The starting design is a 64-residue helical minibinder modelled against epidermal growth factor receptor substrate 15-like 1 from Paramuricea clavata. It lies across a largely helical patch of the target, with its first helix making most of the contacts and its second supporting one edge. All structures here are computed, and each outcome comes from comparing modelled interfaces rather than from measurement.

Target sequence: MAVSNTTTSLSQLSSGHSALYDNYWRQADVTGSGQLGAEDAARFLKRSSLSDSVLHEIWKLANPLGKSHLDKQGFYVALRLIANAQNGKEVSLLHIASPGPAPNLGEMKISSAVPPLAGDSMGWLIQVSPIYS

Starting binder sequence: NNLKKLMKKQIKKLIIFTKSEIKFILYLLRDAKSKGDIKQAKKNKKIYKELKKILKILEKLYNN

On helix 1, binder Phe24 sits among target Ala38, Ala41, Ala42, Leu55, His56 and Trp59. To one side, binder Phe17, Ser20 and Glu21 face the stretch of the target from His56 to the loop residue Ser68. To the other, binder Tyr27, Leu28 and Asp31 lie along a surface rich in charge, where Asp31 forms a salt bridge with target Lys46. From helix 2, Gln40 and Asn44 meet target Asp52. Each round makes substitutions in the binder and compares the result with the reference, the best design up to that point.

Round 1 introduces Ser20Ala, for a predicted gain. Serine and alanine both rest against target Ser68, and binder Glu21 now also packs against target His56. The serine makes no hydrogen bond to the target, so its hydroxyl is probably dispensable, and alanine's greater preference for helices may help. This variant becomes the reference.

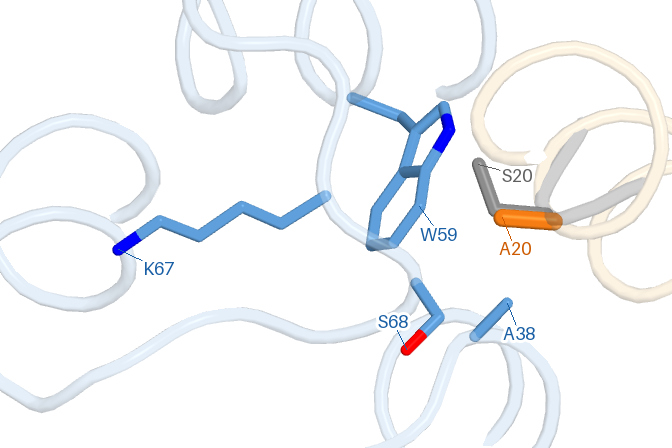
Ser20Ala near target Ala38, Trp59, Lys67 and Ser68, with the old binder laid onto the new pose; the old side chain is gray, the new one orange and the target's residues blue. Only one of the repeated predictions is pictured each time, with dashes for its possible hydrogen bonds; only those that persist from model to model count as bonds in the text.

In round 2, Ile25Leu + Leu28His produces a predicted loss. Leu25 reaches target His56, which Ile25 does not steadily contact. His28 keeps the leucine's contact with target Asp52, adds packing on Ala42 and Leu55, and hydrogen-bonds to the Ala42 backbone. Binder Glu21, however, loses its packing on His56. Partly burying a polar imidazole may cost more than the new contacts return, but the two substitutions cannot be separated. Neither is kept.

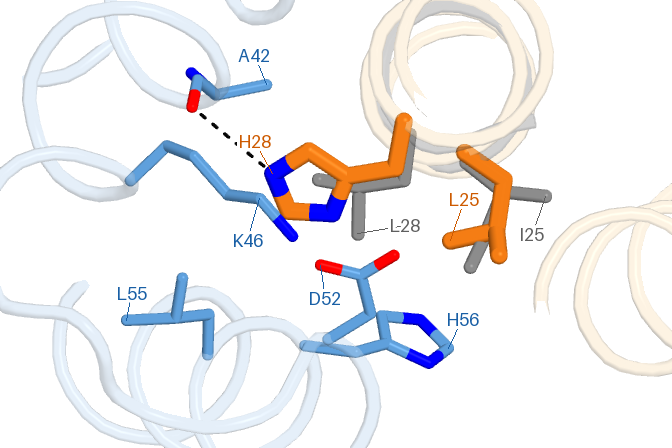
Ile25Leu + Leu28His with target Ala42, Lys46, Asp52, Leu55 and His56.

Round 3 combines Tyr27Val + Asn44Thr and yields a predicted gain. Val27 covers the same target residues as the tyrosine, Glu39, Ala42 and Arg43, while Thr44 preserves the asparagine's hydrogen bond and packing with target Asp52. The differences appear nearby: binder Leu28 gains contact with target Ala42 and Leu55, and binder Asp31 packs against target Lys46. Binder Ile16 loses its packing on target Ser68, and binder Lys35 no longer lies near the like charge of Lys46. The smaller side chains may let the helices settle more closely, although neither can be credited alone. Both enter the reference.

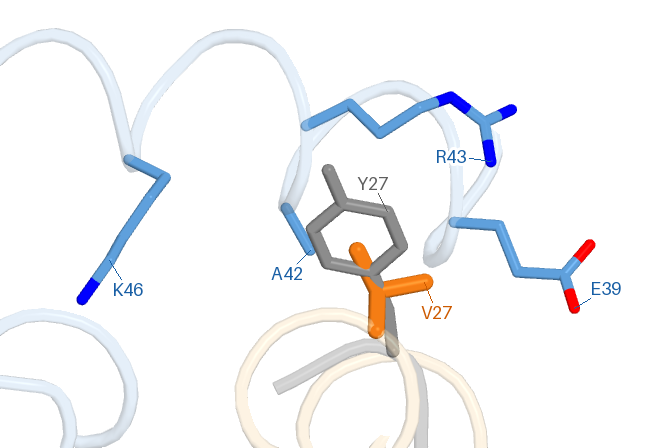
Tyr27Val with target Glu39, Ala42, Arg43 and Lys46.

Leu28Tyr, in round 4, leaves the prediction essentially unchanged. Tyrosine retains the leucine's contacts with target Ala42, Lys46, Asp52 and Leu55 and adds a hydrogen bond to the Ala42 backbone. Binder Gln40 trades packing on Asp52 for a hydrogen bond, while binder Ile25 and Asp31 lose their packing on target His56 and Lys46, respectively. The site appears to accept a larger ring, with gains and losses roughly cancelling. Leu28 stays.

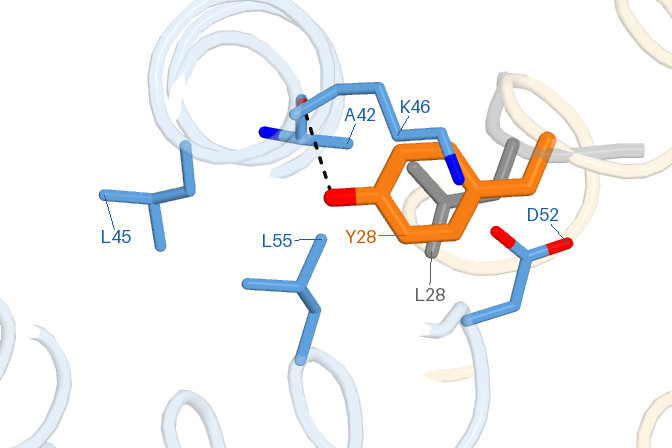
Leu28Tyr with target Ala42, Leu45, Lys46, Asp52 and Leu55.

Round 5 tests Ile47Ser + Leu51Gln on helix 2, and the result is a predicted loss. In the reference, Ile47 lies against target Ser53 and His56, and Leu51 also meets His56. Ser47 has no lasting contact with the target, Gln51 only grazes His56, and the hydrogen bond from binder Glu21 to His56 disappears. Nonpolar cover for this histidine seems useful, though the share of each position is unresolved. The pair is discarded.

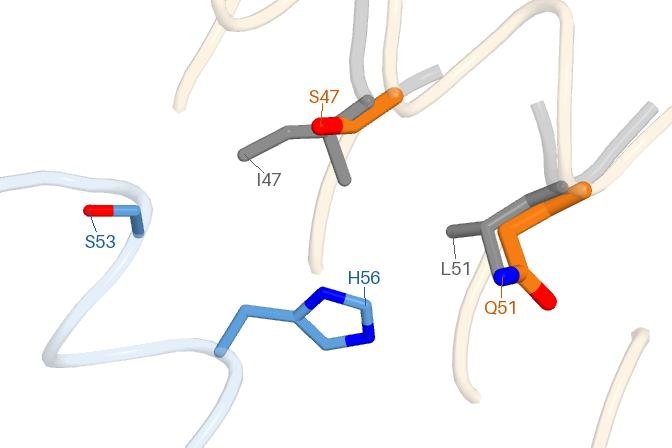
Ile47Ser + Leu51Gln with target Ser53 and His56.

With Glu21Thr, round 6 brings a predicted gain. The glutamate hydrogen-bonds to target His56 and lies against His56 and Lys60. Threonine gives up these contacts and instead packs on and hydrogen-bonds to target Trp59, while binder Phe24 loses contact with His56. A short side chain bearing both a hydroxyl and a methyl group plausibly suits the tryptophan, which offers a polar NH on an otherwise nonpolar ring. Thr21 is carried forward.

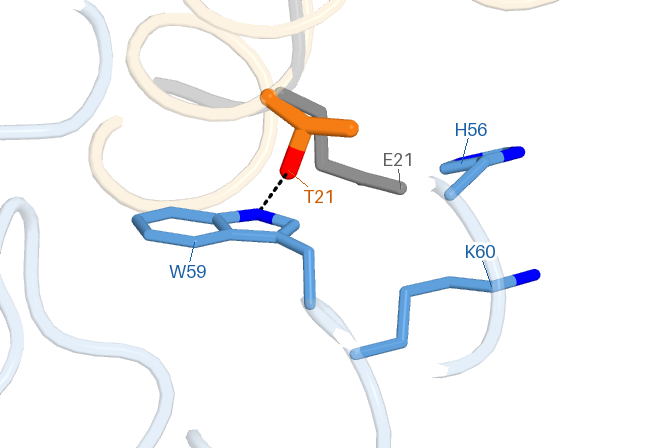
Glu21Thr with target His56, Trp59 and Lys60.

Round 7, Ile25Met, shows neither a predicted gain nor a loss. Methionine rests on target His56 just as isoleucine does, and binder Phe24 picks up a contact with target Leu45. Either nonpolar side chain appears adequate here, and the reference keeps Ile25.

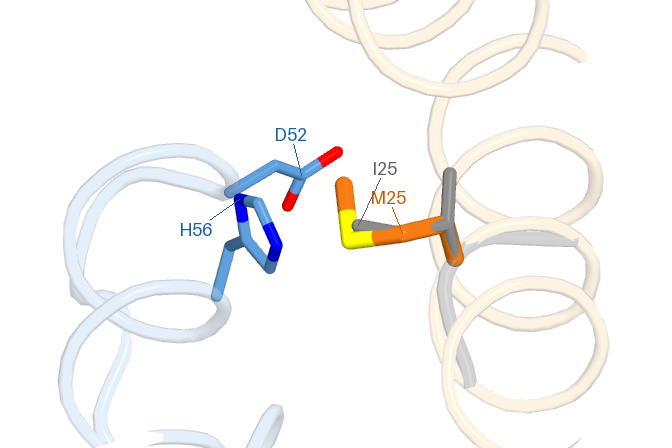
Ile25Met with target Asp52 and His56.

In round 8, Ile16Ser + Phe17Gln leads to a predicted loss. Position 16 is marginal in both designs, brushing target Ser68 as isoleucine and target Gly66 as serine. The change at position 17 is more extensive: phenylalanine spans target Trp59, Lys60, Asn63 and Gly66, whereas glutamine retains only Gly66. Removal of the broad aromatic face is the likelier cause, although it is not tested alone. The reference stands.

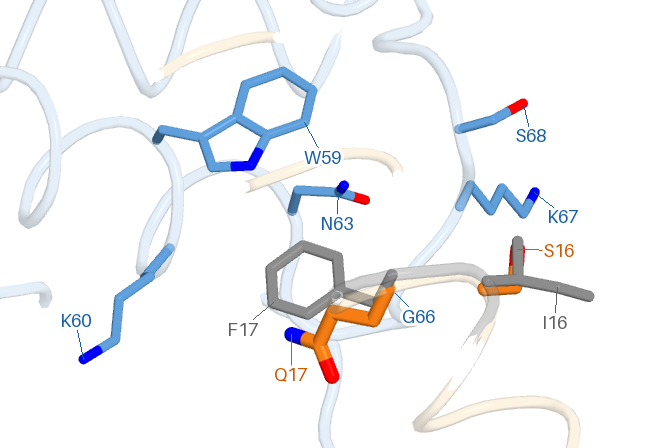
Ile16Ser + Phe17Gln with target Trp59, Lys60, Asn63, Gly66, Lys67 and Ser68.

Asn2Ser + Gln40Glu makes no appreciable difference to the prediction in round 9. Position 2 has no regular contact with the target in either form. Glu40 keeps the glutamine's packing on target Asp52, extends it to Ser51 and hydrogen-bonds to the Asp52 backbone, but it also places a negative charge beside that aspartate. Repulsion may offset the added contacts. Neither substitution is adopted.

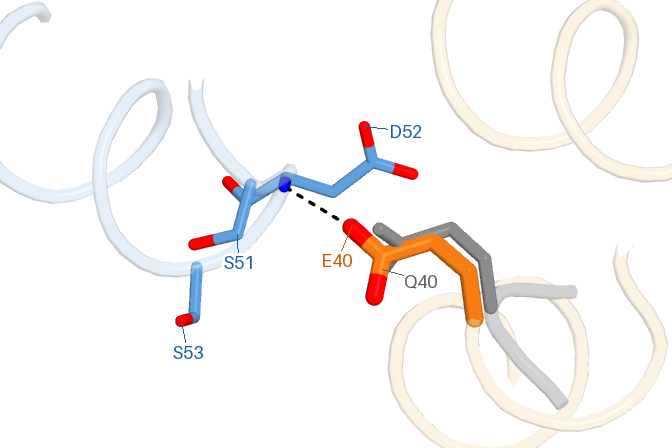
Gln40Glu with target Ser51, Asp52 and Ser53.

Round 10 examines Ile16Thr, and the predicted effect is neutral. Both side chains make only glancing contact with target Ser68. This tolerance is consistent with a peripheral role for position 16, and with the idea that the loss in round 8 arises mainly at position 17. Ile16 remains.

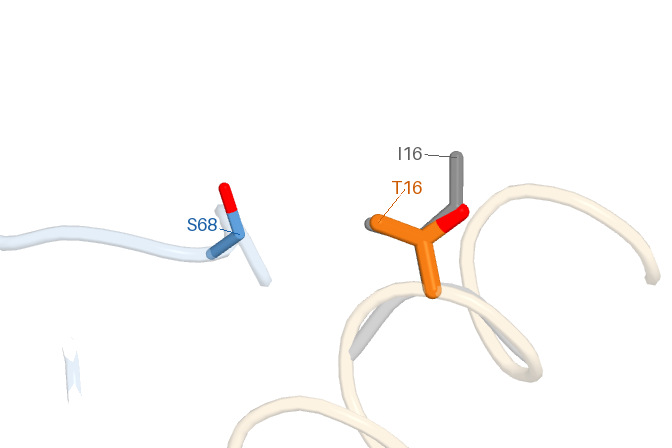
Ile16Thr with target Ser68.

For Phe17Met + Lys23Gln, round 11 returns a large predicted loss. Methionine still reaches target Lys60, Asn63 and Gly66 but not Trp59. Lys23 lies against target Glu39, whereas Gln23 only skims Glu39 and Ala38. Contact between binder Phe24 and target Leu45 appears without rescuing the design. The variant removes both an aromatic contact with the tryptophan and a positive charge beside a glutamate, and either or both could account for the result. Phe17 and Lys23 are retained.

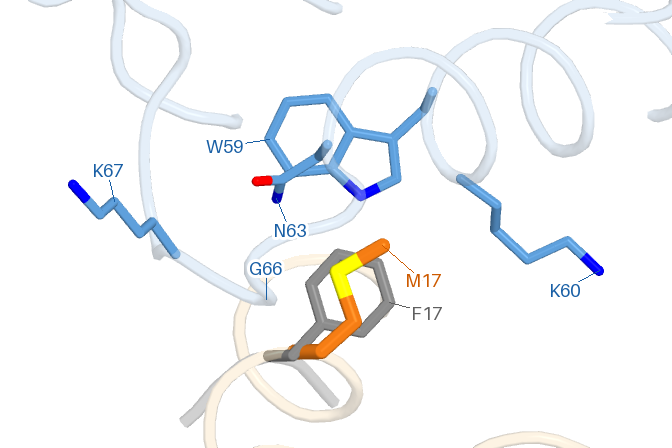
Phe17Met with target Trp59, Lys60, Asn63, Gly66 and Lys67.

A single substitution, Thr21Ile, causes a large predicted loss in round 12. Isoleucine is branched like threonine but is bulkier and has no hydroxyl. It loses both the hydrogen bond and the packing with target Trp59 and contacts target Lys60 instead. Binder Phe17 also comes away from Trp59, while binder Phe24 adds target Leu45. Of glutamate, isoleucine and threonine, only threonine engages the tryptophan, which suggests that both small size and hydrogen bonding matter here. Thr21 stays in place.

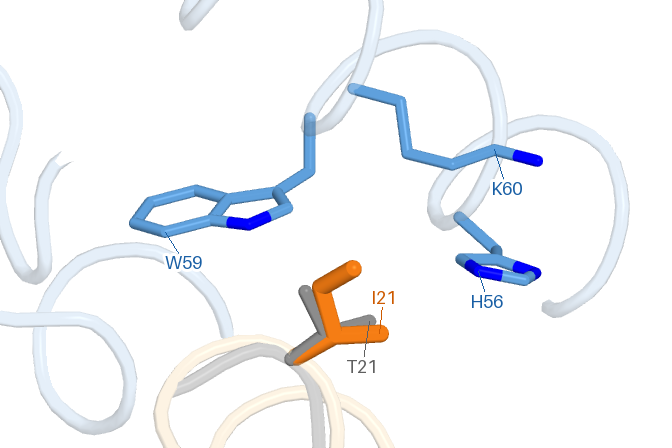
Thr21Ile with target His56, Trp59 and Lys60.

Round 13 introduces Asp31Gln, with no clear predicted gain or loss. Glutamine continues to pack on target Lys46 but cannot form the salt bridge. Elsewhere, binder Phe24 contacts target Leu45 and binder Gln40 hydrogen-bonds to the backbone of target Asp52. The salt bridge may contribute little, as is common for ion pairs exposed to water, or the new contacts may compensate. The reference is unchanged.

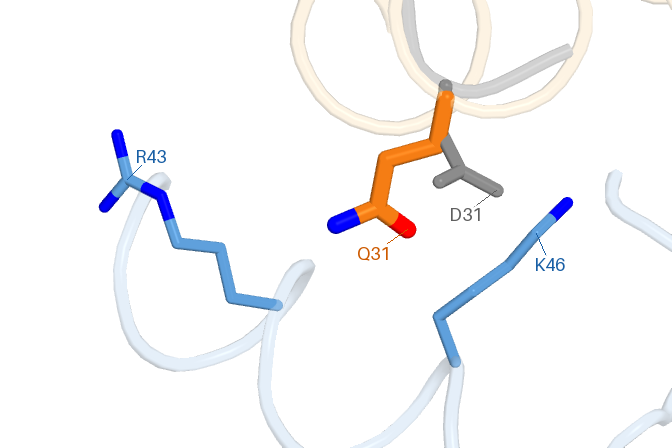
Asp31Gln with target Arg43 and Lys46.

Phe24Arg, in round 14, results in a large predicted loss. The phenylalanine occupies a nonpolar pocket formed by target Ala38, Ala41, Ala42, Leu55 and Trp59. With arginine, the complex cannot be modelled reliably, so no new contacts can be assigned. The likely explanation is that a charged, flexible side chain is costly to bury and cannot fill the pocket as the ring does. The substitution is rejected.

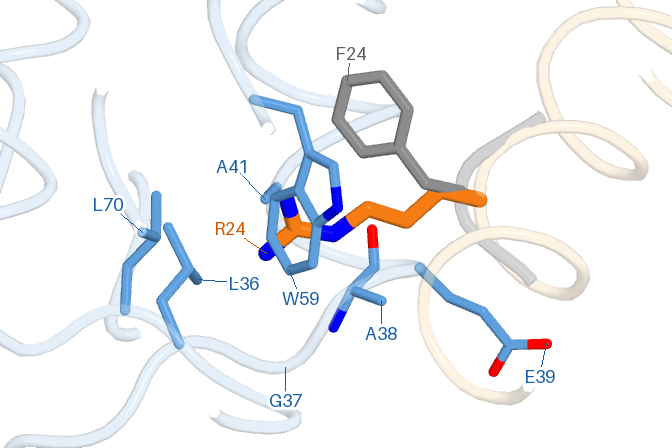
Phe24Arg, laid onto the earlier design's pose, with target Leu36, Gly37, Ala38, Glu39, Ala41, Trp59 and Leu70.

Round 15 pairs Asp31Gln + Gln40Glu, and the prediction holds level. As before, Gln31 lies against target Lys46 without a salt bridge, and Glu40 gains contact with target Ser51 and a hydrogen bond to the Asp52 backbone at the price of neighbouring a like charge. Binder Phe24 again reaches target Leu45. Two substitutions that appear neutral in separate rounds thus remain so together, and neither is kept.

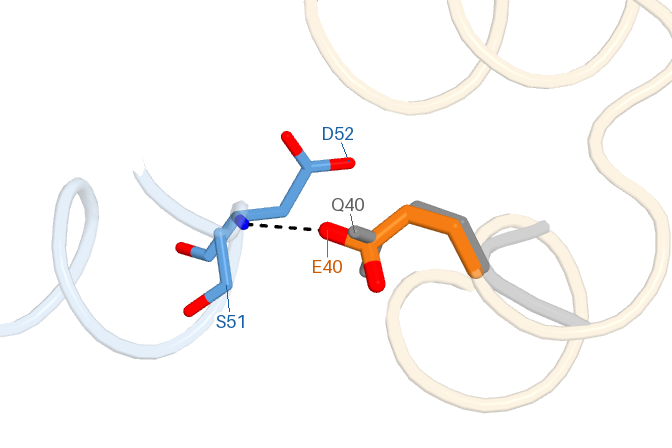
Gln40Glu with target Ser51 and Asp52.

In round 16, Asp31Glu has no notable predicted effect. Despite keeping the negative charge, the longer side chain loses the salt bridge and makes only slight contact with target Lys46. The contact from binder Phe24 to target Leu45 and the hydrogen bond from binder Gln40 to the target Asp52 backbone both recur. Aspartate, glutamine and glutamate perform alike, so position 31 appears permissive. Asp31 is retained.

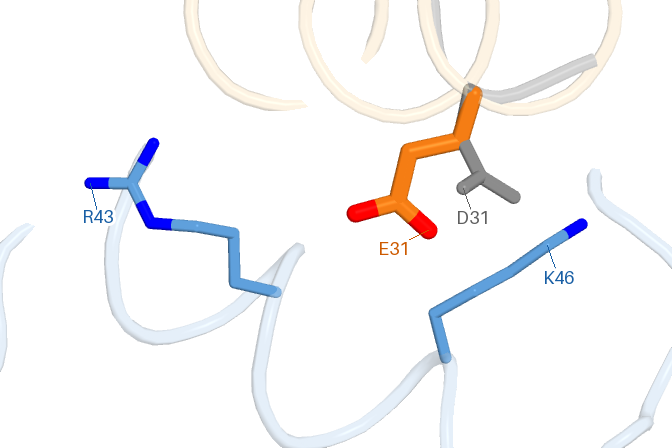
Asp31Glu with target Arg43 and Lys46.

The best design overall is the reference established in round 6, carrying Ser20Ala + Glu21Thr + Tyr27Val + Asn44Thr. It shows a large predicted gain over the start, and its interface is modelled with confidence.

Final binder sequence: NNLKKLMKKQIKKLIIFTKATIKFILVLLRDAKSKGDIKQAKKTKKIYKELKKILKILEKLYNN

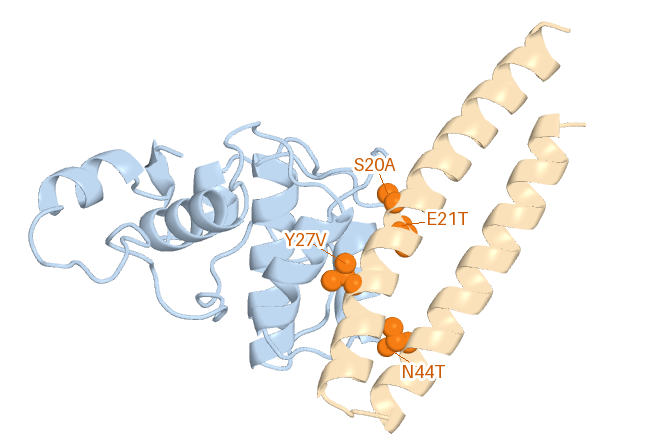
The final complex, with the target in pale blue, the binder in pale orange and the side chains that differ from the start as orange spheres.

For this target, the predictions favor a binder built around Trp59 and the adjoining nonpolar pocket. On binder helix 1, that means phenylalanine at 24 to fill the pocket, threonine at 21 to hydrogen-bond to the tryptophan, and probably an aromatic ring at 17 to span it and the neighbouring loop. Compact side chains suit the flanks: alanine at 20 and, as a pair, valine at 27 and threonine at 44, the latter bonded to target Asp52. Leucine or tyrosine serves at 28, and isoleucine or methionine at 25. Binder Lys23 beside target Glu39, and nonpolar residues at 47 and 51 near target His56, are worth keeping, though the evidence comes only from paired substitutions. Binder positions 2, 16, 31 and 40 appear to offer some latitude.

The predictions disfavor a charge in the pocket, a bulkier nonpolar residue at 21, and combinations that remove the ring at 17 or the nonpolar cover on target His56. Added hydrogen bonds to the target backbone at Ala42 or Asp52 bring no predicted gain in the variants tested.